How does an antibody grip a surface that mixes charge, amide chemistry and hydrophobic bulk? This site on an ArsR family transcriptional regulator from Bacillaceae has all three: a loop bearing aspartate, asparagine and proline, a helix with methionine among charged neighbours, and arginines on nearby strands. Covering nonpolar groups is generally favourable, but polar groups need partners to replace the water they lose.

Target: MLKKTTAKSLHPYNQLFKMLNDPNRLRILLYLKNEELCVCNLMSLLDMSQPAVSQQLKKLREASLINMRRQNQWKFYRLNDNFPYLDLLMKILNELPDISHEIDALTADGTRVVCTVMER

Starting antibody Fv: VH: EVQLLESGGGLVQPGGSLRLSCAASGFTFSDFDMSWVRQAPGKGLEWVSSIYAVNGATYYADSVKGRFTISRDNSKNTLYLQMNSLRAEDTAVYYCARLYESDGETYGAFGVWGQGTTVTVSS VL: QAVLTQPASLSASPGASASLTCTLRSGVNVGYYFIYWYQQKPGSPPQYLLRYGFGNNKQQGSGVPSRFSGSKDASANAGILLISGLQSEDEADYYCMILHNAEYVFGGGTKLTVL

Here is the predicted structure of the unmutated complex.
């Protein structure tokens, strides 16, 4: 009987859904679907403190849903191209309300931080 | 300079085994997901297996599942592919490839490739 | 029933443009995928060219000329690699790739000839 090998196939999906079971992580993923963002922009979009945003980003990164890069002293985040079930994630995100206008609004009113600026 | 150098290819009979190695240099090996990709003579590219840096999770193409085992030794900066129960259709050049770059611009899956090592399975 | 289908060959003149297609099988929606492109010259390993994803989420490989660009054609369910201003060194095999159900899937490749 080969039932044992098919039974363990659900674990990766459960881990993905655990990450999606949070409104702030869902919003982060919806913003990052279309572009790379730094912590400062995510703080503004989520109206959250830096430690609170960083905690959520850590969880997403440990689950391999997002990647980070550094430029100067800023951290930029994006979806992980190599997340094995990225196609399922994208299907889910595309069924959710489109909130990309919130990024556009941040840019339009001049509050979007260009995270490459270094003060002296 | 980032480099990937495969070794361990050769001629083997059907049902035999080989172990491929990929020596990595020029980057922090333990930070990167790694893969094997193969190319049969005159044919296209076929993904074989990947191993993830964060959790060590492994993934295999259906064609090799149960026969091949990917592993890594971060202390030696080396990726391995243990190939058992080899078949004629496993004949290919095997490339070591680096999946993702944690600091820097970006990523393409398979952003860095080795030169390849040739495996020939013939009776 | 291959997941990705590419034409086997394509010819174009120097200075012209070539449009290489990567068609996803019915039921596999191009809108859910990053589309990766690789160039391979005879006797050499593949080299990463670019990926095309979603909105501004696209990326050119390091050192890849800007005359290489990616796009998607939703009505054809395809990824597209456009090479403008073709040069003789662009003659190569070109592969598309997606991450589908936890497997990396390559197209069969297109041999581009520059005549």
């Amino acid at each position: 009987m080969l039932k044992k090998t098919t039974a363990k196939s659900l674990h990766p999906y459960n881990q993905l859904f655990k990450m999606l079971n949070d409104p702030n992580r869902l919003r982060i993923l919806l913003y990052l679907k279309n572009e790379e963002l730094c912590v400062c922009n995510l703080m503004s979009l989520l109206d959250m403190s830096q430690p609170a945003v960083s905690q959520q980003l850590k969880k997403l990164r440990e689950a391999s849903l997002i990647n980070m890069r550094r430029q100067n002293q800023w951290k930029f985040y994006r979806l992980n191209d190599n997340f094995p079930y990225l196609d399922l994630l994208m299907k889910i995100l595309n069924e959710l309300p489109d909130i990309s206008h919130e990024i556009d609004a941040l840019t339009a009113d001049g509050t979007r931080v260009v995270c490459t600026v270094m003060e002296r | 300079e980032v480099q990937l150098l495969e070794s361990g290819g050769g001629l083997v009979q059907p049902g035999g085994s080989l172990r491929l190695s990929c020596a990595a240099s020029g980057f922090t090996f333990s930070d990167f997901d790694m893969s094997w990709v193969r190319q049969a003579p005159g044919k296209g590219l076929e993904w074989v297996s990947s191993i993830y840096a964060v959790n060590g999770a492994t993934y295999y193409a259906d064609s090799v599942k149960g026969r091949f085992t990917i592993s890594r030794d971060n202390s030696k900066n080396t990726l391995y592919l243990q190939m058992n129960s080899l078949r004629a259709e496993d004949t290919a050049v095997y490339y070591c490839a680096r999946l993702y770059e944690s600091d820097g611009e970006t990523y393409g899956a398979f952003g860095v490739w080795g030169q390849g090592t040739t495996v020939t399975v013939s009776s | 029933q291959a997941v990705l289908t590419q034409p086997a060959s394509l010819s174009a003149s120097p200075g012209a443009s070539a449009s290489l297609t990567c068609t996803l099988r019915s039921g596999v929606n191009v809108g859910y995928y990053f589309i990766y492109w690789y160039q391979q010259k005879p006797g050499s390993p593949p080299q990463y060219l670019l990926r095309y994803g979603f909105g501004n989420n696209k990326q050119q490989g390091s050192g890849v000329p800007s005359r290489f660009s990616g796009s998607k054609d939703a009505s054809a369910n395809a990824g597209i690699l456009l090479i403008s201003g073709l040069q003789s060194e662009d003659e190569a095999d070109y592969y598309c790739m997606i991450l589908h159900n936890a497997e990396y899937v390559f197209g069969g490749g297109t041999k581009l000839t520059v005549l």

All structures and binding outcomes here are computed predictions, not experimental measurements. Numbering is sequential along each chain, without an antibody numbering scheme. Binder residues are marked heavy or light, and each mutant is made from the template, the best design so far.

## Mutant 1

Problem: Would light Y32->H with light A102->F make predicted binding better or worse?

Solution: Far worse, and the template stands. Light Y32 lies against target helix residues M90, K91 and N94. Light A102 nestles against target P84 and Y85, with a backbone hydrogen bond to P84. The mutant has no reliable pose. Phenylalanine may crowd that close approach, though histidine could share the blame.

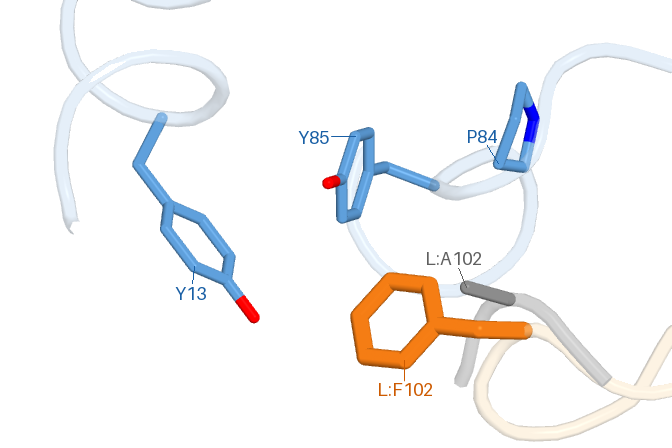
Light A102->F near target Y13, P84 and Y85, with the old side chain gray, the new one orange and target residues blue. These views use one predicted model apiece and draw its polar contacts as dashes; only those that persist from model to model count as bonds in the text.

## Mutant 2

Problem: Do light Y33->R, L99->N and A102->V bring a predicted gain in affinity?

Solution: No, they reduce it greatly and are dropped. Light Y33 hydrogen-bonds to target D87, while light L99 and A102 both touch target P84. No trustworthy complex emerges after mutation. Polar asparagine and branched valine may suit the proline's surroundings poorly, but no mutation is isolated.

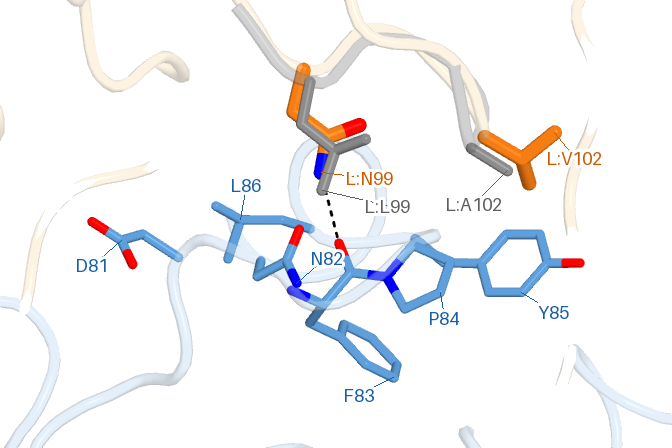
Light L99->N and A102->V beside target D81 through L86.

## Mutant 3

Problem: Compared with the template, does heavy L99->S with light F54->I improve modelled binding?

Solution: No, it is on a par, so the template stays. Serine only grazes target N82, which leucine covered, while isoleucine takes over phenylalanine's contact with target M90. Elsewhere, heavy E105 gains a salt bridge to target R69 but approaches acidic E36, and light N56 and N57 lose backbone bonds to target N34. Gains and losses may cancel.

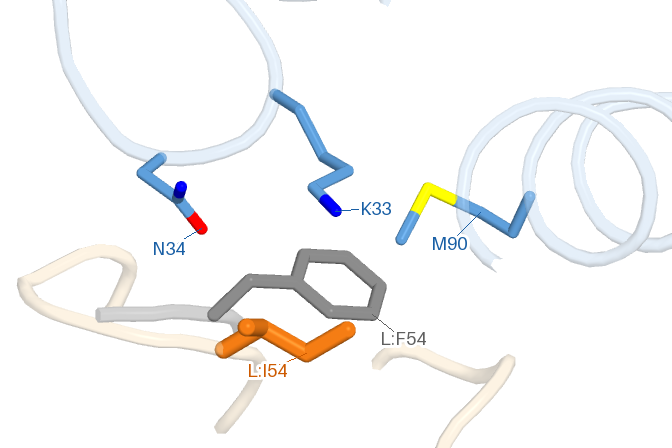
Light F54->I with target K33, N34 and M90.

## Mutant 4

Problem: Is the light G55->K, Y104->N mutant expected to bind less well than the template?

Solution: Yes, less well, and it is set aside. Light G55 brushes target N34 and light Y104 hydrogen-bonds to target N82, whereas neither replacement holds a steady contact. Asparagine is probably too short to reach. Heavy D33 picks up a bond to target N82, but light N56 loses its backbone bond to target N34.

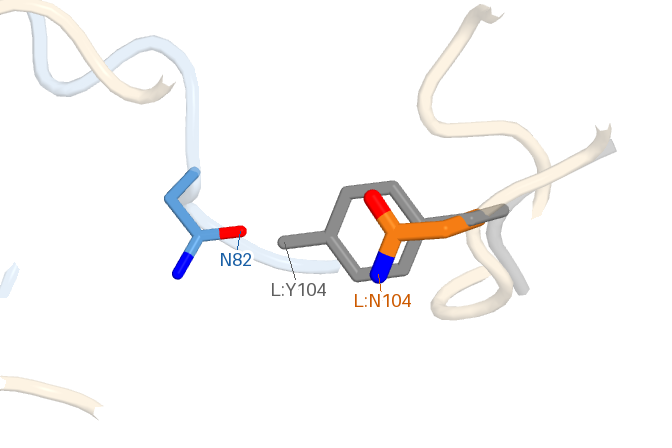
Light Y104->N beside target N82.

## Mutant 5

Problem: Does heavy G104->S with light N101->G lose predicted affinity?

Solution: Yes, a great deal, so neither is kept. Heavy G104 skims target R69, and the light N101 backbone bonds to target D87. The mutant cannot be placed confidently. Since glycine permits unusual backbone angles, removing or adding one might reshape either loop.

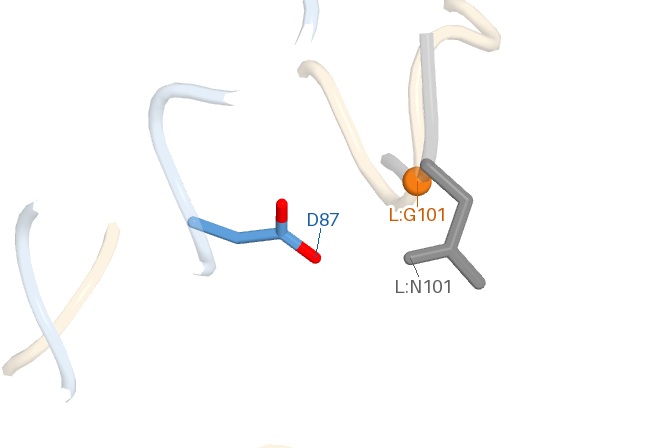
Light N101->G beside target D87.

## Mutant 6

Problem: Hypothetically, would light E103->Q make modelled binding worse or better?

Solution: Better, and this becomes the template. Neither glutamate nor glutamine touches the target steadily, so direct contacts do not explain the gain. Elsewhere, light N57 gains a bond to the target K33 backbone, and light Y36 loses its packing against target D81. Removing a negative charge may ease the approach to the target's aspartates.

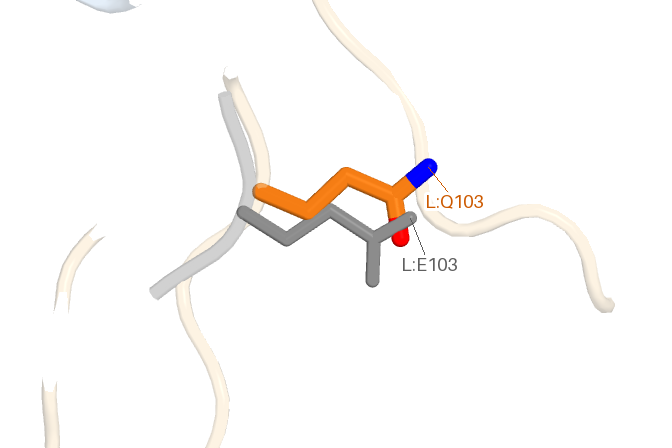
Light E103->Q, with no target residue close enough to draw.

## Mutant 7

Problem: Is heavy G104->A with light F34->R and Y104->L a predicted gain-of-affinity combination?

Solution: No, computed affinity falls sharply and the template holds. The mutant's pose is unresolved. Light F34 rests on target D81 and L86, and although arginine could pair with aspartate, it may replace the ring poorly beside leucine. Light L104 also lacks the hydroxyl for bonding to target N82, and heavy A104 may stiffen its loop.

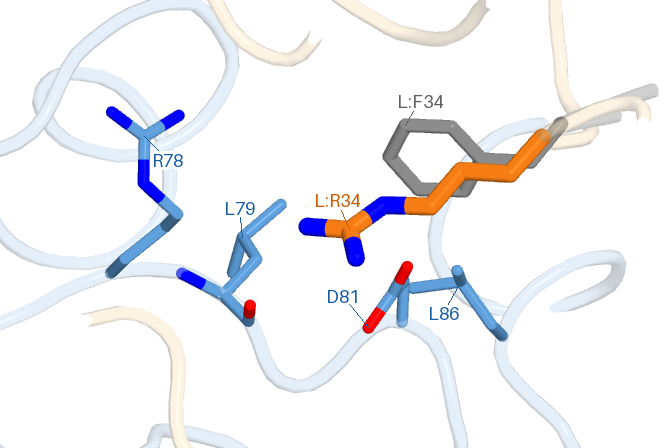
Light F34->R, laid onto the template's pose, with target R78, L79, D81 and L86.

## Mutant 8

Problem: Relative to the template, does light Y33->E improve predicted binding?

Solution: No, it declines steeply, so tyrosine stays. Light Y33 both lies against target D87 and hydrogen-bonds to it, and this mutation alone leaves no dependable pose. The likely reason is that glutamate removes the ring and its hydrogen-bond donor while setting one negative charge against another.

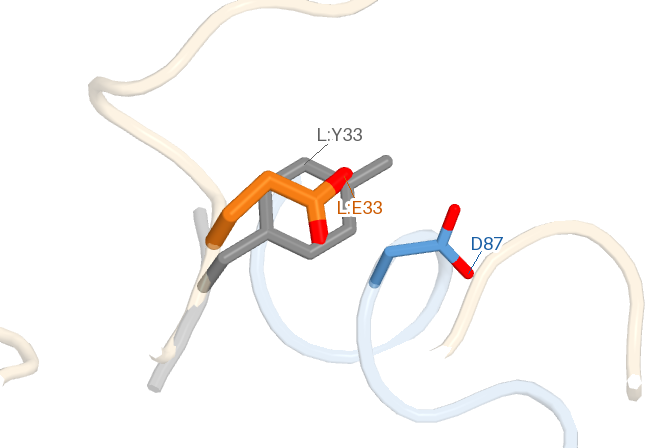
Light Y33->E beside target D87.

## Mutant 9

Problem: Is the heavy E105->K, G108->K mutant predicted to bind less well?

Solution: Yes, far less well, and it is discarded. Heavy E105 lightly touches target E36, R69 and R78, and heavy G108 grazes target D81 and N82. No convincing complex forms with the lysines. Repulsion from the arginines and crowding at the glycine position are both plausible.

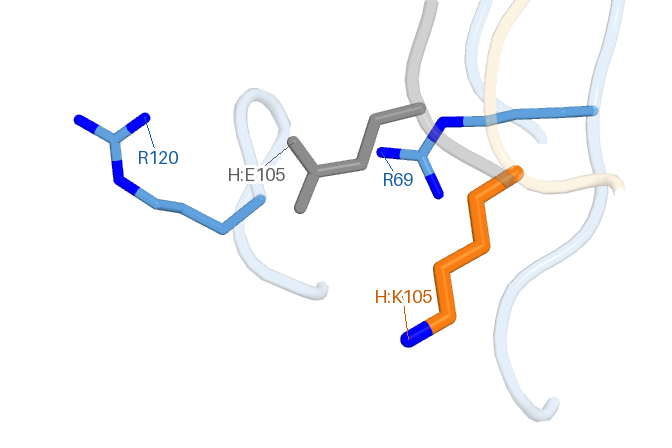
Heavy E105->K with target R69 and R120.

## Mutant 10

Problem: Does heavy E105->V with light N101->E lose computed affinity?

Solution: No, it is about preserved, and the template is unchanged. Valine gives up only the faint contacts of heavy E105. Light E101 retains the bond to target D87, presumably because the backbone makes it, so the side chain can vary and even be acidic.

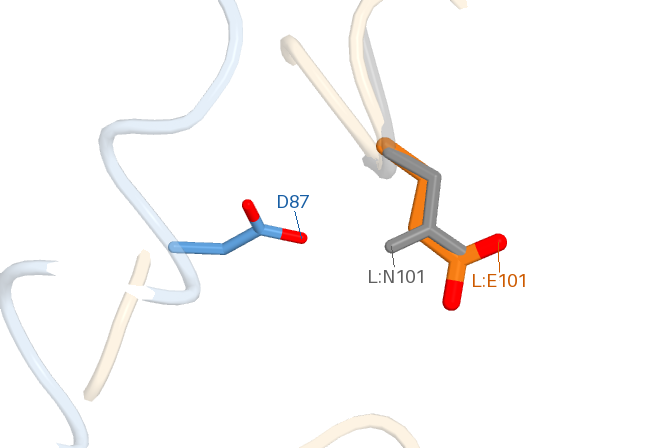
Light N101->E beside target D87.

## Mutant 11

Problem: Would heavy D33->T with light F54->N make expected binding better or worse?

Solution: Better, and both enter the template. Light position 54 trades nonpolar contact with target M90 for a hydrogen bond to the target N34 backbone, although light N57 loses its bond to target K33. Heavy T33 brushes target N82, where aspartate had no lasting contact. Either the new bond or the removal of another negative charge could be responsible.

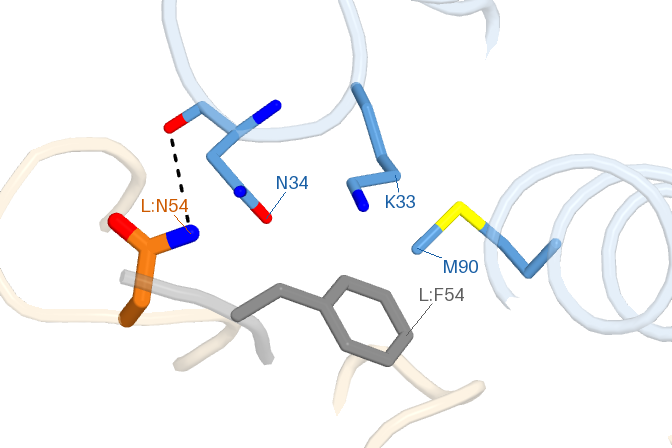
Light F54->N with target K33, N34 and M90.

## Mutant 12

Problem: Does heavy G108->Q with light N54->H and A102->Y give a predicted affinity gain?

Solution: No, it gives a large loss and is dropped. In the template, the heavy G108 backbone bonds to target D81, light N54 bonds to the target N34 backbone, and light A102 fits against target P84 and Y85. The mutant finds no credible pose. Every replacement is larger, which suggests crowding without showing where.

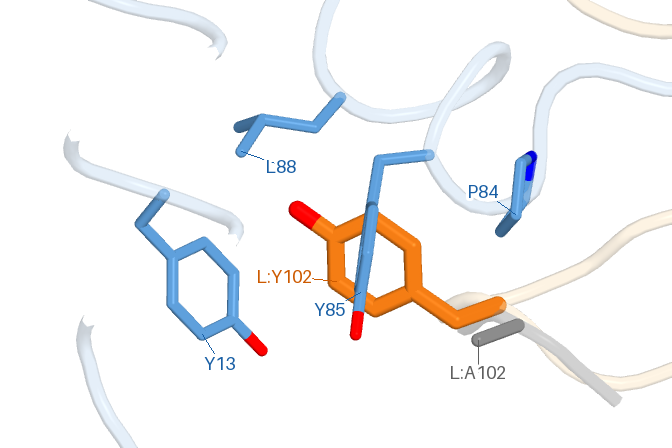
Light A102->Y, laid onto the template's pose, with target Y13, P84, Y85 and L88.

## Mutant 13

Problem: Against the template, does heavy L99->T improve modelled binding?

Solution: No, it declines, and leucine remains. Leucine presses against target N82, while the shorter threonine scarcely reaches it, so lost packing is the probable cost. Serine loosens the same contact in mutant 3 without a net penalty, but there a second mutation and a different template may mask the effect.

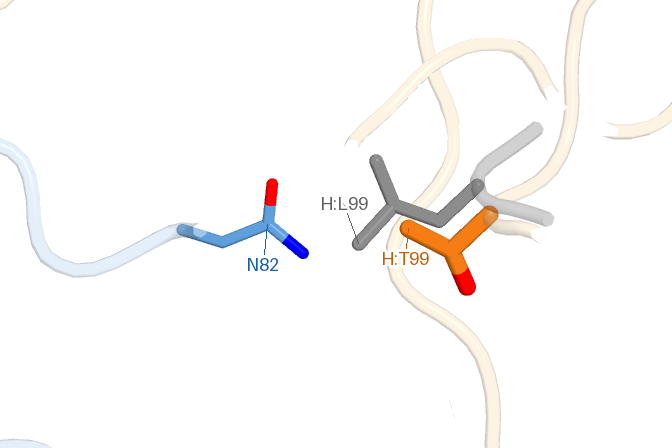
Heavy L99->T beside target N82.

## Mutant 14

Problem: Is the light A102->G mutant expected to bind less well than the template?

Solution: Yes, less well, so alanine is retained. Glycine keeps the backbone bond to target P84 but loses the packing against P84 and Y85. Alanine's methyl group appears to fill a useful space, and it may also steady the loop.

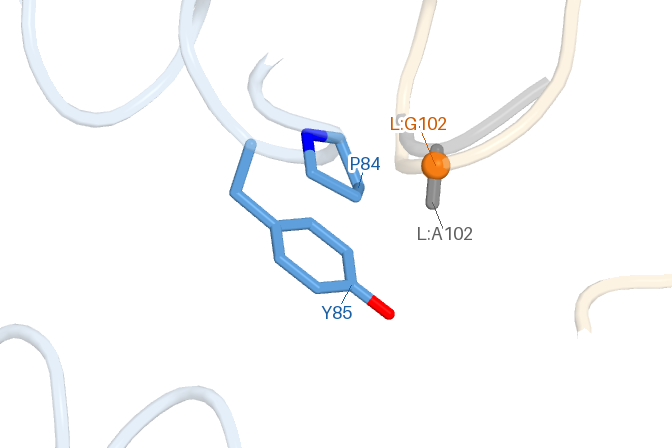
Light A102->G with target P84 and Y85.

## Mutant 15

Problem: Does heavy A57->P with light Y32->N and Y36->F lose predicted affinity?

Solution: No, it gains, and all three join the template. Light N32 still lies against target M90 and K91, and hydrogen-bonds to N94 where tyrosine only packed. Light F36 rests on target D81, giving up tyrosine's hydrogen bonds to it. Heavy position 57 has no steady contact before or after.

Elsewhere, the light G31 backbone bonds to target N94, light N54 reaches the target K33 backbone, and heavy E105 forms a salt bridge with target R69. Better polar pairing may explain the gain, but no single mutation can claim it.

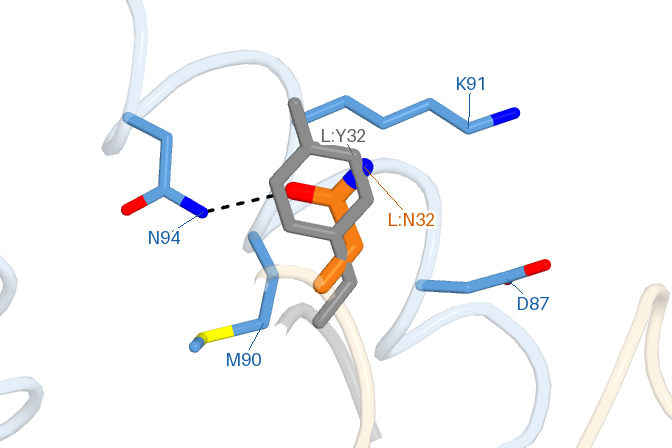
Light Y32->N with target D87, M90, K91 and N94.

## Mutant 16

Problem: Would heavy Y52->L with light N101->G and Y104->M make computed binding worse or better?

Solution: Far worse, so the template stands. Heavy Y52 covers target N82 and P84, and both tyrosines hydrogen-bond to N82. The mutant has no reliable pose, perhaps because leucine and methionine cannot satisfy that amide. Glycine might also loosen the light 101 backbone that bonds to target D87.

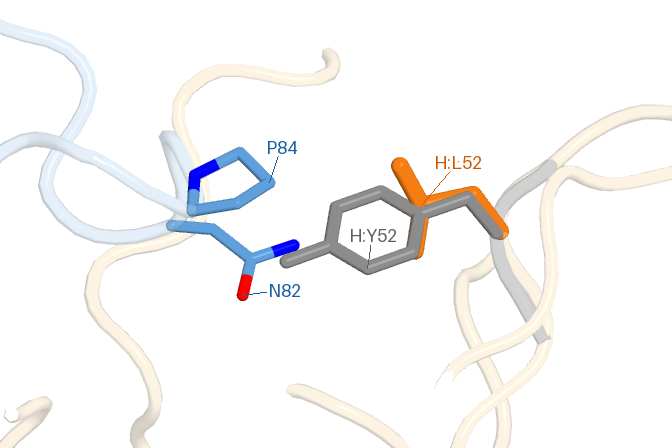
Heavy Y52->L, laid onto the template's pose, with target N82 and P84.

## Mutant 17

Problem: Are heavy Y52->N, E105->F and G108->S together a predicted gain in affinity?

Solution: No, they reduce it greatly and are not kept. The mutant cannot be positioned with confidence. It lacks the ring that covers target N82 and P84 and the carboxylate that now pairs with target R69 and R78, while serine may disturb the backbone bond to target D81. Any of these could contribute.

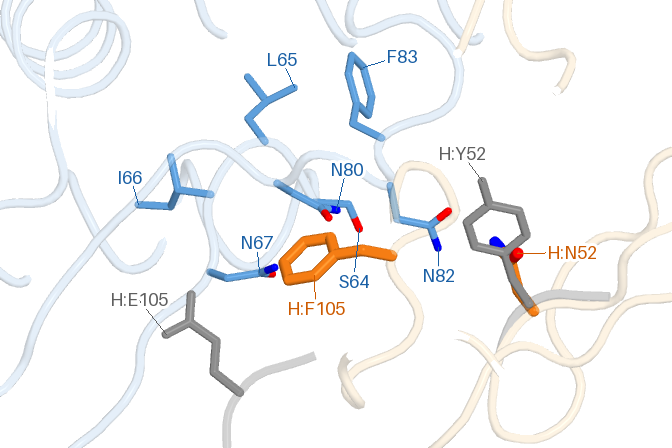
Heavy E105->F and Y52->N, laid onto the template's pose, with target residues including N67, N80, N82 and F83.

## What the target wants

The best design is mutant 15, predicted to bind far better than the start. It carries heavy D33->T and A57->P with light Y32->N, Y36->F, F54->N and E103->Q.

Final design: VH: EVQLLESGGGLVQPGGSLRLSCAASGFTFSDFTMSWVRQAPGKGLEWVSSIYAVNGPTYYADSVKGRFTISRDNSKNTLYLQMNSLRAEDTAVYYCARLYESDGETYGAFGVWGQGTTVTVSS VL: QAVLTQPASLSASPGASASLTCTLRSGVNVGNYFIFWYQQKPGSPPQYLLRYGNGNNKQQGSGVPSRFSGSKDASANAGILLISGLQSEDEADYYCMILHNAQYVFGGGTKLTVL

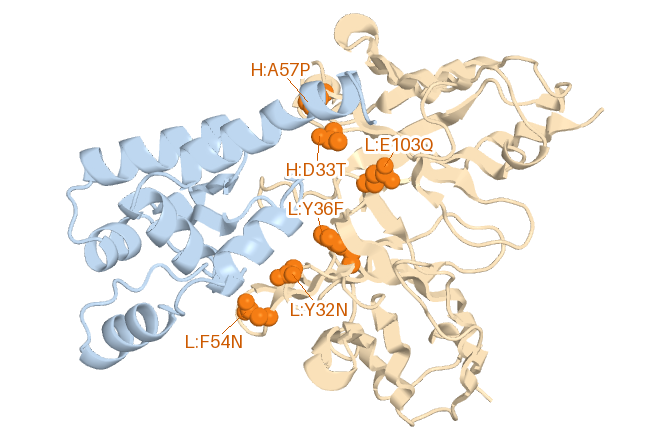
The final complex, with the target pale blue, the binder pale orange and side chains that differ from the start as orange spheres.

The predictions favor a close fit around the target stretch from D81 to D87. Tyrosines at heavy 52 and light 104 supply hydrogen bonds to target N82, and light Y33 supplies one to target D87. Heavy Y59, light F34 and the leucines at heavy and light 99 provide packing, while light R51 pairs with target D81. Single mutations support light Y33, heavy L99 and light A102 most directly. Alanine seems the best size tried at light 102, since glycine loses contact and every mutant with something larger fares badly, though always alongside other changes.

Around that core, the predictions favor asparagines that can hydrogen-bond at light 32 and 54, both introduced in combinations, and neutral glutamine over glutamate at light 103. Heavy E105 suits the target's arginines, although an earlier template tolerates valine there. The predictions argue against an acid at light 33 and, more tentatively, against lysine at heavy 105, glycine at light 101, replacing the glycines at heavy 104 and 108, or removing the tyrosines that hold target N82.